# Reading a nanobody interface on CheW, mutation by mutation

The most distinctive residue at this site is an arginine on one of the target's strands, offering a positive charge beside a patch of isoleucines. The target is the bacterial chemotaxis protein CheW, and the binder is a nanobody. All structures and binding effects here are computed, and only experiments could confirm them.

Target sequence: MCGRSGLKMANRQIIVFFLENKRYGVEIENVNDIYEKMESVRVPNTDEFIDGIINLRGDVVTLINLKKRLKVDRVKEEENIIICEMNKDKFGLTVDGIDGIIRLEKNENETPTDSGFIKGFIEKDGKQIIIIDLKKILTKN

Starting nanobody: QVQLVESGGGLVQVGGSLRLSCVVSGSTSPGVLMGWYRQAPGKRREMVADILNTGGTDYAGSVKGRFTISRDNAKKTSYLQMNNVKPEDTGVYYCRLLRGGSYWGQGTQVTVSS

Here is the predicted structure of the unmutated complex.
């Protein structure tokens, strides 16, 4: 009788990016693309964390400044936009830079939390990565 | 309509080489991630290699050092260079595009013969 033989694969893929000197992550399943920062049009009477809108190949996309949304001090210049989509809503997150992608294997140590816009923390290769709750980023309390 | 079309599969002898290609059509963007997965008979589909549009790569341990993923964003194409192939590399190879969700190709058969 053949025993179980398996190639273990990562269960989740996370895009890792910087806000200042800390690593943050979002589930890659919700990411459409990554661009260098581009000029946006400011929209009056929007929340302070809205940088404005951009025209992305005919789509109007709202840019959320993630440092402002999370109330992180803004010393470094934001250099990238991560285009996300949830429930057919397309939006952009302005971030400082892209670190890369990681895979979380089965039973990866993730410490869940329900604190503001953060759904958990993981540690991989000696680095802490703060996992963002994209649904909460879009929805205001 | 986004479509992914794999090509380059076929029969290859143990120790040989093969190059797979995947062309994305119906999209205005090459997507954030292009990848290759494979499925052998009776087994689950497994990741082989991934590449971000910014150039970062990741490989399954079983293929690292033998396979190389690359992409041409202008042509919306990914490539999988398979070198020093082994019998366990036999399977259907699927192209994956991640762009607000996963898109998959129909697959291309790779058969490694001794």
């Amino acid at each position: 009788m053949c025993g179980r033989s398996g190639l273990k694969m990562a269960n989740r893929q996370i895009i890792v990016f910087f806000l200042e000197n800390k690593r943050y992550g979002v589930e890659i399943e919700n990411v459409n693309d990554i661009y260098e920062k581009m000029e946006s049009v400011r929209v009056p009477n929007t929340d302070e964390f809205i940088d404005g809108i951009i025209n992305l190949r005919g789509d109007v996309v709202t840019l959320i400044n993630l440092k402002k949304r999370l109330k992180v001090d803004r010393v470094k210049e934001e250099e990238n936009i991560i285009i996300c989509e949830m429930n057919k809503d397309k939006f952009g997150l302005t971030v400082d830079g892209i670190d890369g992608i990681i895979r979380l294997e089965k039973n990866e140590n993730e410490t869940p939390t329900d604190s503001g816009f953060i759904k958990g923390f993981i540690e991989k290769d000696g680095k802490q990565i703060i996992i963002i709750d994209l649904k909460k980023i879009l929805t205001k309390n | 309509q986004v479509q992914l079309v794999e090509s380059g599969g076929g029969l290859v002898q143990v120790g040989g080489s093969l190059r797979l290609s995947c062309v994305v059509s119906g999209s205005t963007s090459p997507g954030v991630l292009m990848g290759w997965y494979r499925q052998a008979p009776g087994k689950r589909r497994e990741m082989v290699a991934d590449i971000l549009n910014t150039g970062g790569t990741d490989y399954a341990g079983s293929v690292k050092g033998r396979f190389t993923i690359s992409r041409d964003n202008a042509k919306k194409t990914s490539y999988l260079q398979m070198n020093n192939v082994k019998p366990e590399d036999t399977g259907v190879y699927y192209c994956r595009l991640l762009r607000g969700g996963s898109y998959w190709g129909q697959g291309t058969q790779v058969t490694v013969s001794s």

Numbering runs sequentially along each chain, with no antibody scheme. Each candidate is built from the running best and compared with it.

## 1. Leu33 to Arg

For the Leu33 to Arg variant, binding is predicted to be worse. In the starting nanobody, this CDR1 leucine rests against the target's Ile28, on a helix. The variant has no reliable pose, but a long, charged side chain is plausibly a poor substitute in that hydrophobic contact.

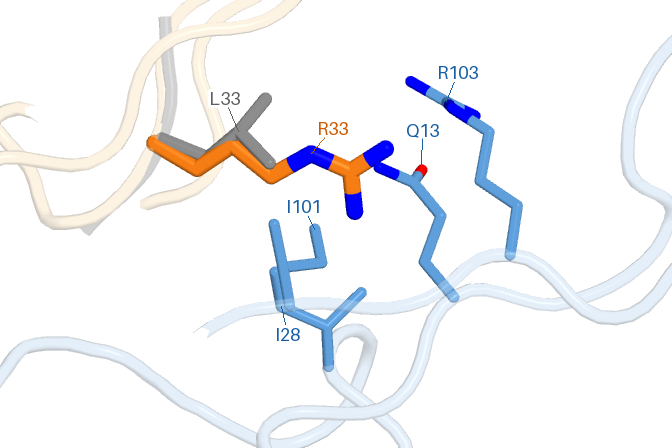
Leu33 to Arg overlaid on the earlier pose, with the old side chain gray, the new one orange, and target residues including Ile28 and Ile101 blue. These views use one predicted model apiece and draw its polar contacts as dashes; the description keeps to bonds found in a majority of the models.

## 2. Arg99 to Gly

From what the model says, Arg99 to Gly likely diminishes binding. This CDR3 arginine only grazes the target's Asn32, and with glycine the model cannot settle on a binding arrangement. Such a marginal contact does not explain the loss.

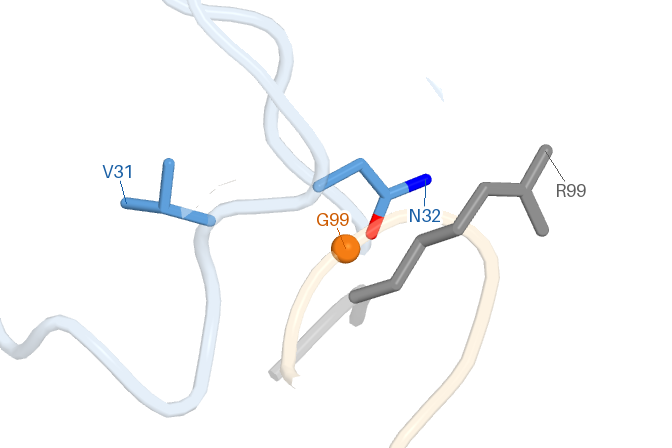
Arg99 to Gly overlaid on the earlier pose, beside target Val31 and Asn32.

## 3. Gly31 to Ser

The prediction for Gly31 to Ser places it below the running best. The CDR1 glycine lies just within reach of the target's Asn32 and Asp33, and the serine variant cannot be placed with confidence. The loop may need glycine's backbone freedom, or there may be no room for a side chain.

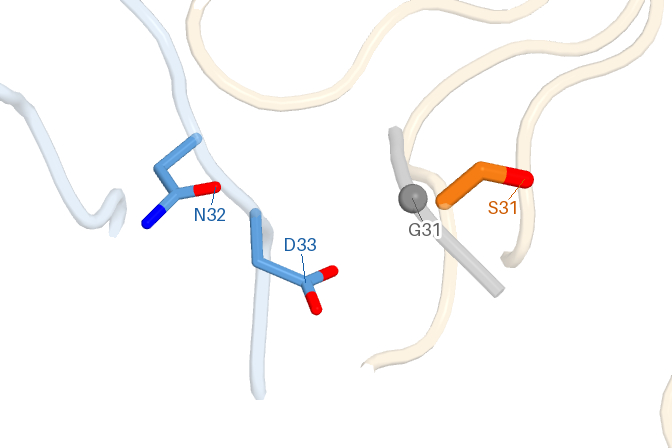
Gly31 to Ser, with target Asn32 and Asp33.

## 4. Arg96 to Thr

Bottom line on Arg96 to Thr: poorer predicted binding. The arginine, in CDR3, hydrogen-bonds to the target's Gln13. The variant's pose is uncertain, but threonine is probably too short to reach the glutamine from here.

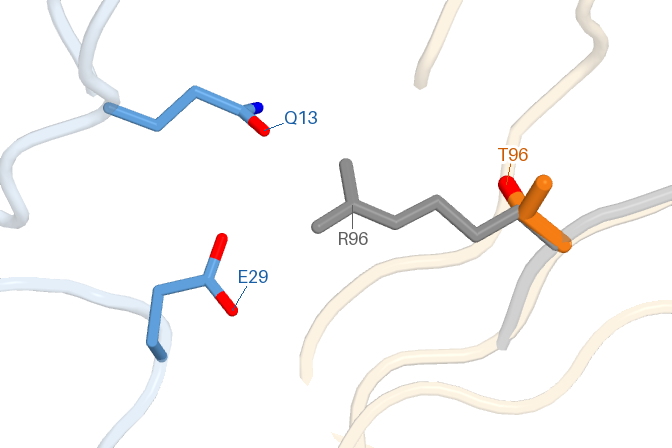
Arg96 to Thr overlaid on the earlier pose, with target Gln13 and Glu29.

## 5. Gly100 to Trp and Ser102 to Thr

With Gly100 to Trp and Ser102 to Thr together, the nanobody is expected to bind less well. Its Gly100 uses the backbone to hydrogen-bond with the target's Asn32, while Ser102, also in CDR3, has no lasting contact. No dependable pose emerges. A bulky indole could disturb that close backbone approach, though the two effects cannot be separated.

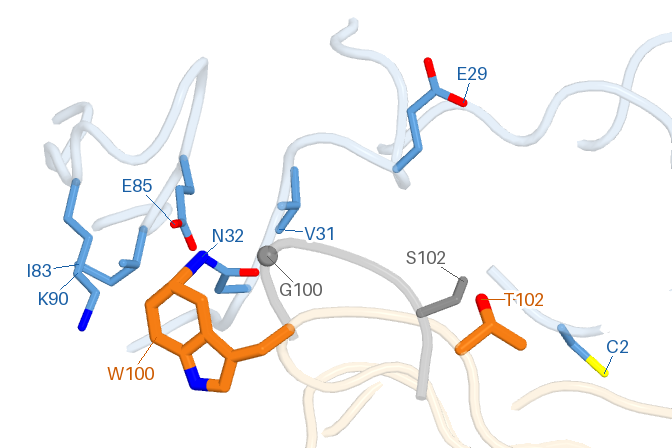
Gly100 to Trp and Ser102 to Thr, with target residues including Glu29, Val31 and Asn32.

## 6. Leu52 to Asn

The model suggests that Leu52 to Asn weakens binding. This CDR2 leucine lies against the target's Gly100 and Ile101, a stretch of strand that suits a nonpolar partner. Asparagine is similar in size but polar, which may be why the model finds no convincing complex.

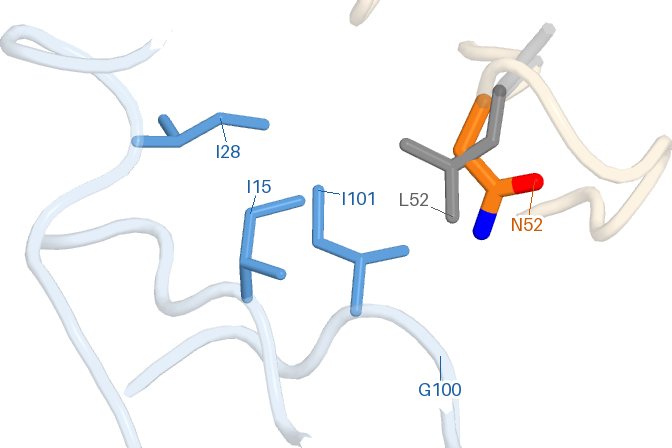
Leu52 to Asn overlaid on the earlier pose, with target Ile15, Ile28, Gly100 and Ile101.

## 7. Leu98 to Lys

The calculation puts Leu98 to Lys far above the running best. The CDR3 leucine touches the target's Ile28. Lysine keeps that contact, extends to Glu29 and hydrogen-bonds to the backbone of target Val31. Elsewhere, the nanobody's Leu52 picks up target Ile15.

Lysine seems to do two jobs: its carbon chain stands in for leucine, while its amine finds a polar partner. The nearby glutamate may also welcome the charge. This candidate becomes the running best.

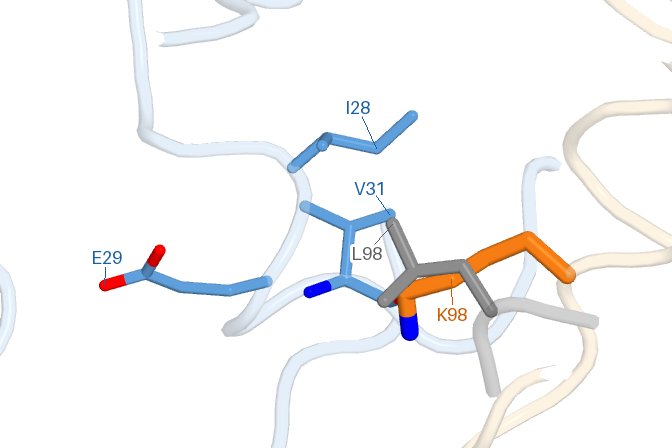
Leu98 to Lys, with target Ile28, Glu29 and Val31.

## 8. Asp50 to Thr and Asn53 to Ser

Bottom line on Asp50 to Thr plus Asn53 to Ser, both in CDR2: improved predicted binding. Threonine keeps the aspartate's hydrogen bond to target Gln13, without the charge. Serine gives up the asparagine's bond to the backbone of target Ile34 and only brushes that residue.

Around them, the nanobody's Val32 gains contact with target Ile28 and Val31, and its Asp58 bonds to Gln13 as Arg96 lets go. Its Leu33 loses contact with target Ile101. The pair may let the surfaces settle together better, but neither mutation can take the credit alone. Both carry forward.

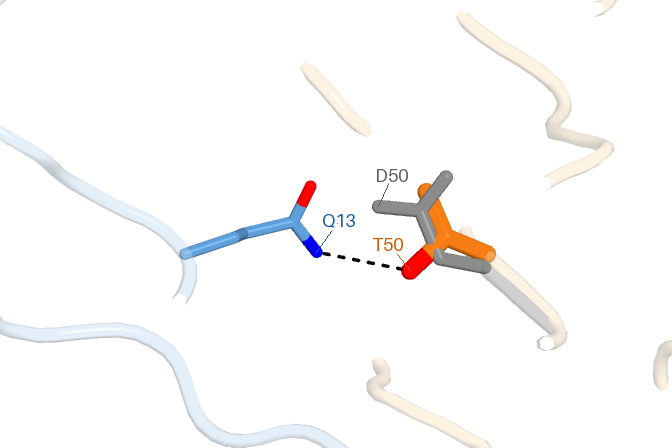
Asp50 to Thr, with target Gln13.

## 9. Ser29 to Tyr

For the Ser29 to Tyr variant, the modelled interface is weaker. The CDR1 serine hydrogen-bonds to target Asp33, whereas tyrosine leans against Arg57 in a target loop. The nanobody's Asp58 gains a bond to the backbone of target Arg103 but loses its packing there, and its Thr54 leaves target Ile98. The ring contact apparently does not repay the loss of a short, well-placed hydroxyl.

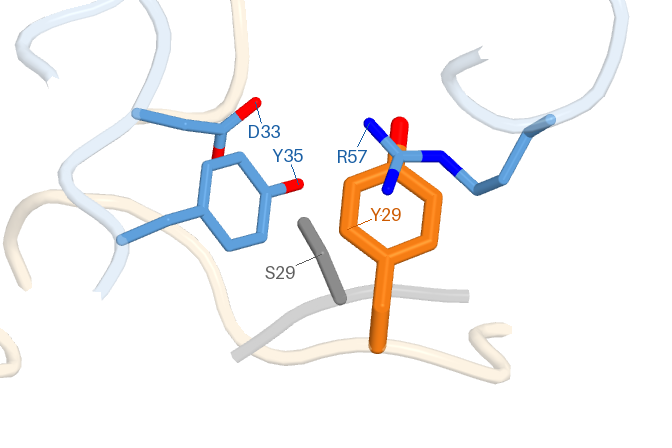
Ser29 to Tyr, with target Asp33, Tyr35 and Arg57.

## 10. Thr28 to Asn and Leu52 to Phe

According to the model, Thr28 to Asn with Leu52 to Phe likely diminishes binding greatly. Thr28, in CDR1, sits against target Arg57, and Leu52 fits against target Ile15, Gly100 and Ile101. The double mutant has no trustworthy pose. Phenylalanine is hydrophobic but may be too bulky for that spot, although the Thr28 mutation could also be responsible.

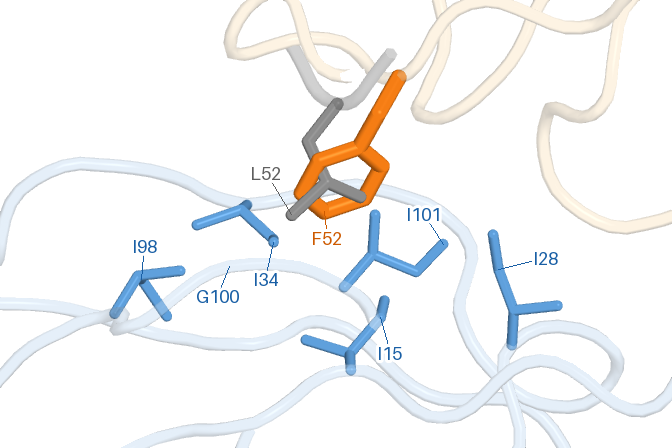
Leu52 to Phe, with target residues including Ile15, Gly100 and Ile101.

## 11. Gly56 to Ile

Gly56 to Ile comes out below the running best in the prediction. The CDR2 glycine skims the target's Gly100 and Ile101, while isoleucine makes fuller contact with target Ile98 and Gly100.

The nanobody's Thr54 loses target Ile98, however, and both Thr50 and Asp58 lose their bonds to target Gln13. Arg96 regains that glutamine and Asp58 meets target Ile101, evidently without making up the difference. The added bulk seems to displace useful contacts.

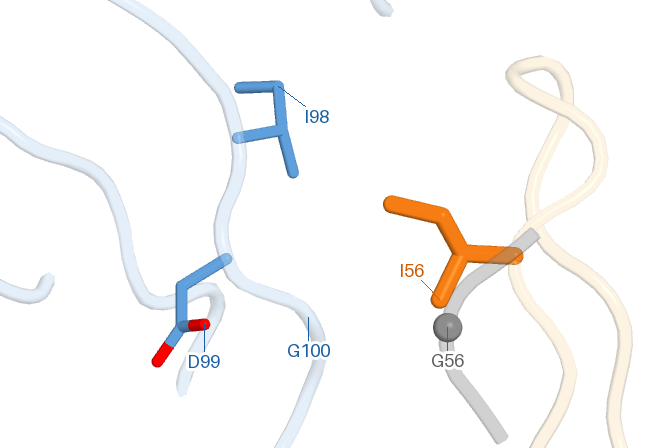
Gly56 to Ile, with target Ile98, Asp99 and Gly100.

## 12. Thr54 to Gly

Bottom line on Thr54 to Gly: much poorer predicted binding. This CDR2 threonine nestles against the target's Ile34 and Ile98, and without it the model cannot place the nanobody reliably. Glycine removes the side chain and probably loosens the loop, and either could contribute.

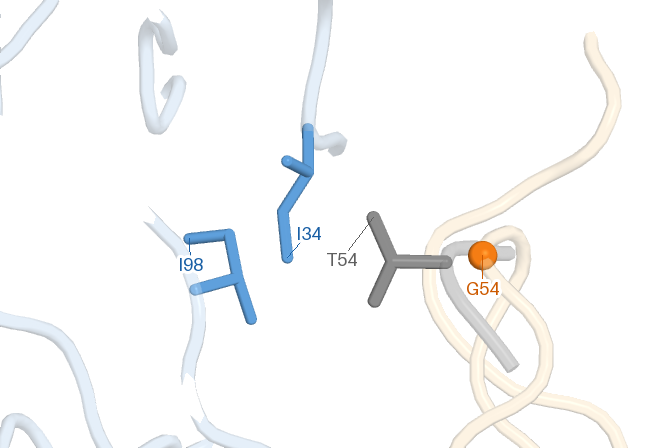
Thr54 to Gly, with target Ile34 and Ile98.

## 13. Arg99 to Gly

For Arg99 to Gly on the current background, binding is predicted to be better. Here the nanobody's arginine sits near the target's Arg57, bringing two positive charges together. Glycine removes that pairing and only lightly touches target Val31 and Asn32, though the nanobody's Thr54 loses target Ile98.

The same mutation hurts in candidate 2, before the mutations at positions 50, 53 and 98. Relief of repulsion is a reasonable explanation, but only in this setting. This candidate becomes the running best.

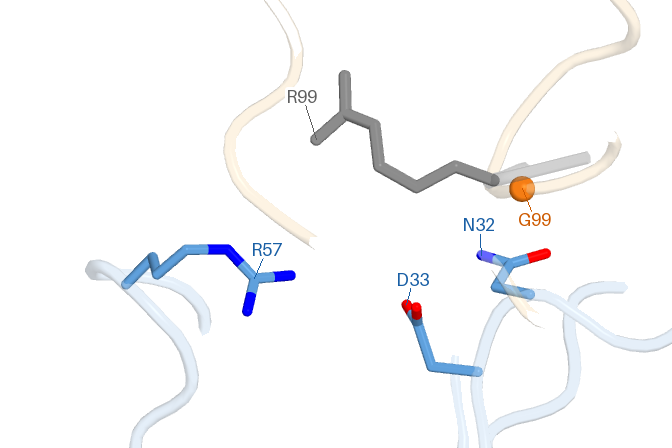
Arg99 to Gly, with target Asn32, Asp33 and Arg57.

## 14. Ser53 to Tyr

From what the model says, Ser53 to Tyr likely cuts binding sharply. The CDR2 serine makes only glancing contact with target Ile34, and the tyrosine variant has no well-defined pose. Both asparagine and serine are accommodated here, so the large ring may simply not fit.

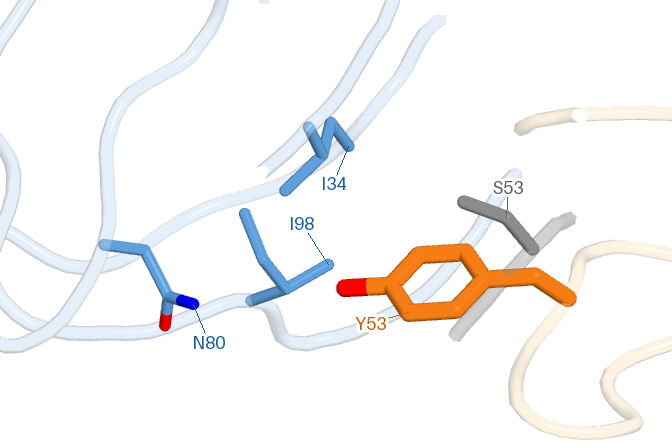
Ser53 to Tyr, with target Ile34, Asn80 and Ile98.

## 15. Val32 to Tyr

The computed result for Val32 to Tyr falls below the running best. The CDR1 valine contacts target Ile28 and the stretch from Val31 to Ile34, and its backbone hydrogen-bonds to that of Asn32. Tyrosine keeps the stretch, reaches Ile15 and bonds to the Val31 backbone, but loses Ile28 and the Asn32 bond.

The nanobody's Gly31, Leu52 and Thr54 also lose their links to target Asp33, Ile15 and Ile34, respectively. New framework contacts appear, from Tyr37 and Met47 to target Gln13 and from Arg44 to target Lys8. The ring appears to shift the nanobody out of a snugger fit.

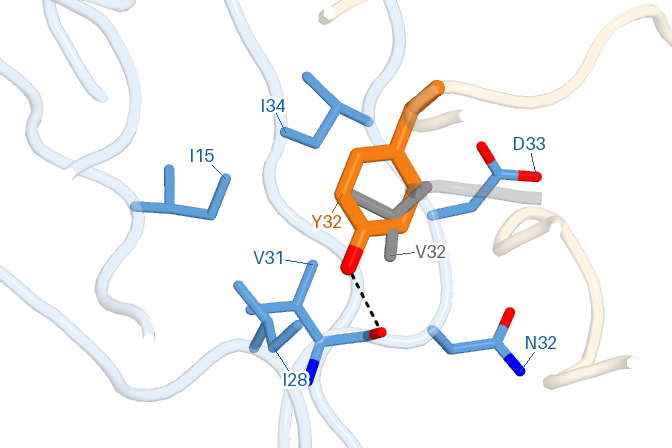
Val32 to Tyr, with target Ile15, Ile28 and Val31 through Ile34.

## What this target wants from a binder

The overall best is candidate 13, carrying Asp50 to Thr, Asn53 to Ser, Leu98 to Lys and Arg99 to Gly. It has a confidently modelled interface and is predicted to bind far better than the start.

Final nanobody: QVQLVESGGGLVQVGGSLRLSCVVSGSTSPGVLMGWYRQAPGKRREMVATILSTGGTDYAGSVKGRFTISRDNAKKTSYLQMNNVKPEDTGVYYCRLKGGGSYWGQGTQVTVSS

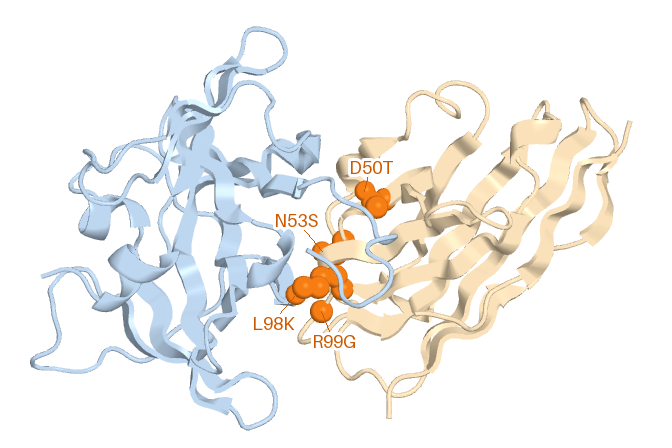
The final complex, with the target pale blue, the nanobody pale orange and the side chains that differ from the start as orange spheres.

The predictions favor modestly sized side chains on the target's hydrophobic surface: the nanobody's Val32 and Leu33 against Ile28, Leu52 against Ile15, Gly100 and Ile101, and Thr54 against Ile34. At nanobody position 98 they favor lysine, which covers target Ile28 and reaches the Val31 backbone.

Polar contacts complete the modelled interface. The nanobody's Ser29 hydroxyl and Gly31 backbone bond to target Asp33, its Val32 backbone to Asn32, and its Thr50 and Asp58 to Gln13. Target Arg103 is held by a salt bridge from Asp58, packing from framework Met47 and a backbone bond from Tyr59.

The predictions argue against tyrosine at nanobody positions 29, 32 and 53, against replacing Gly31 or Gly56 with the larger residues tried, and against swapping Leu33 or Leu52 for charged or polar side chains. They also favor keeping the side chain of Thr54 and, once the other retained mutations are in place, removing the positive charge at position 99 near the target's Arg57.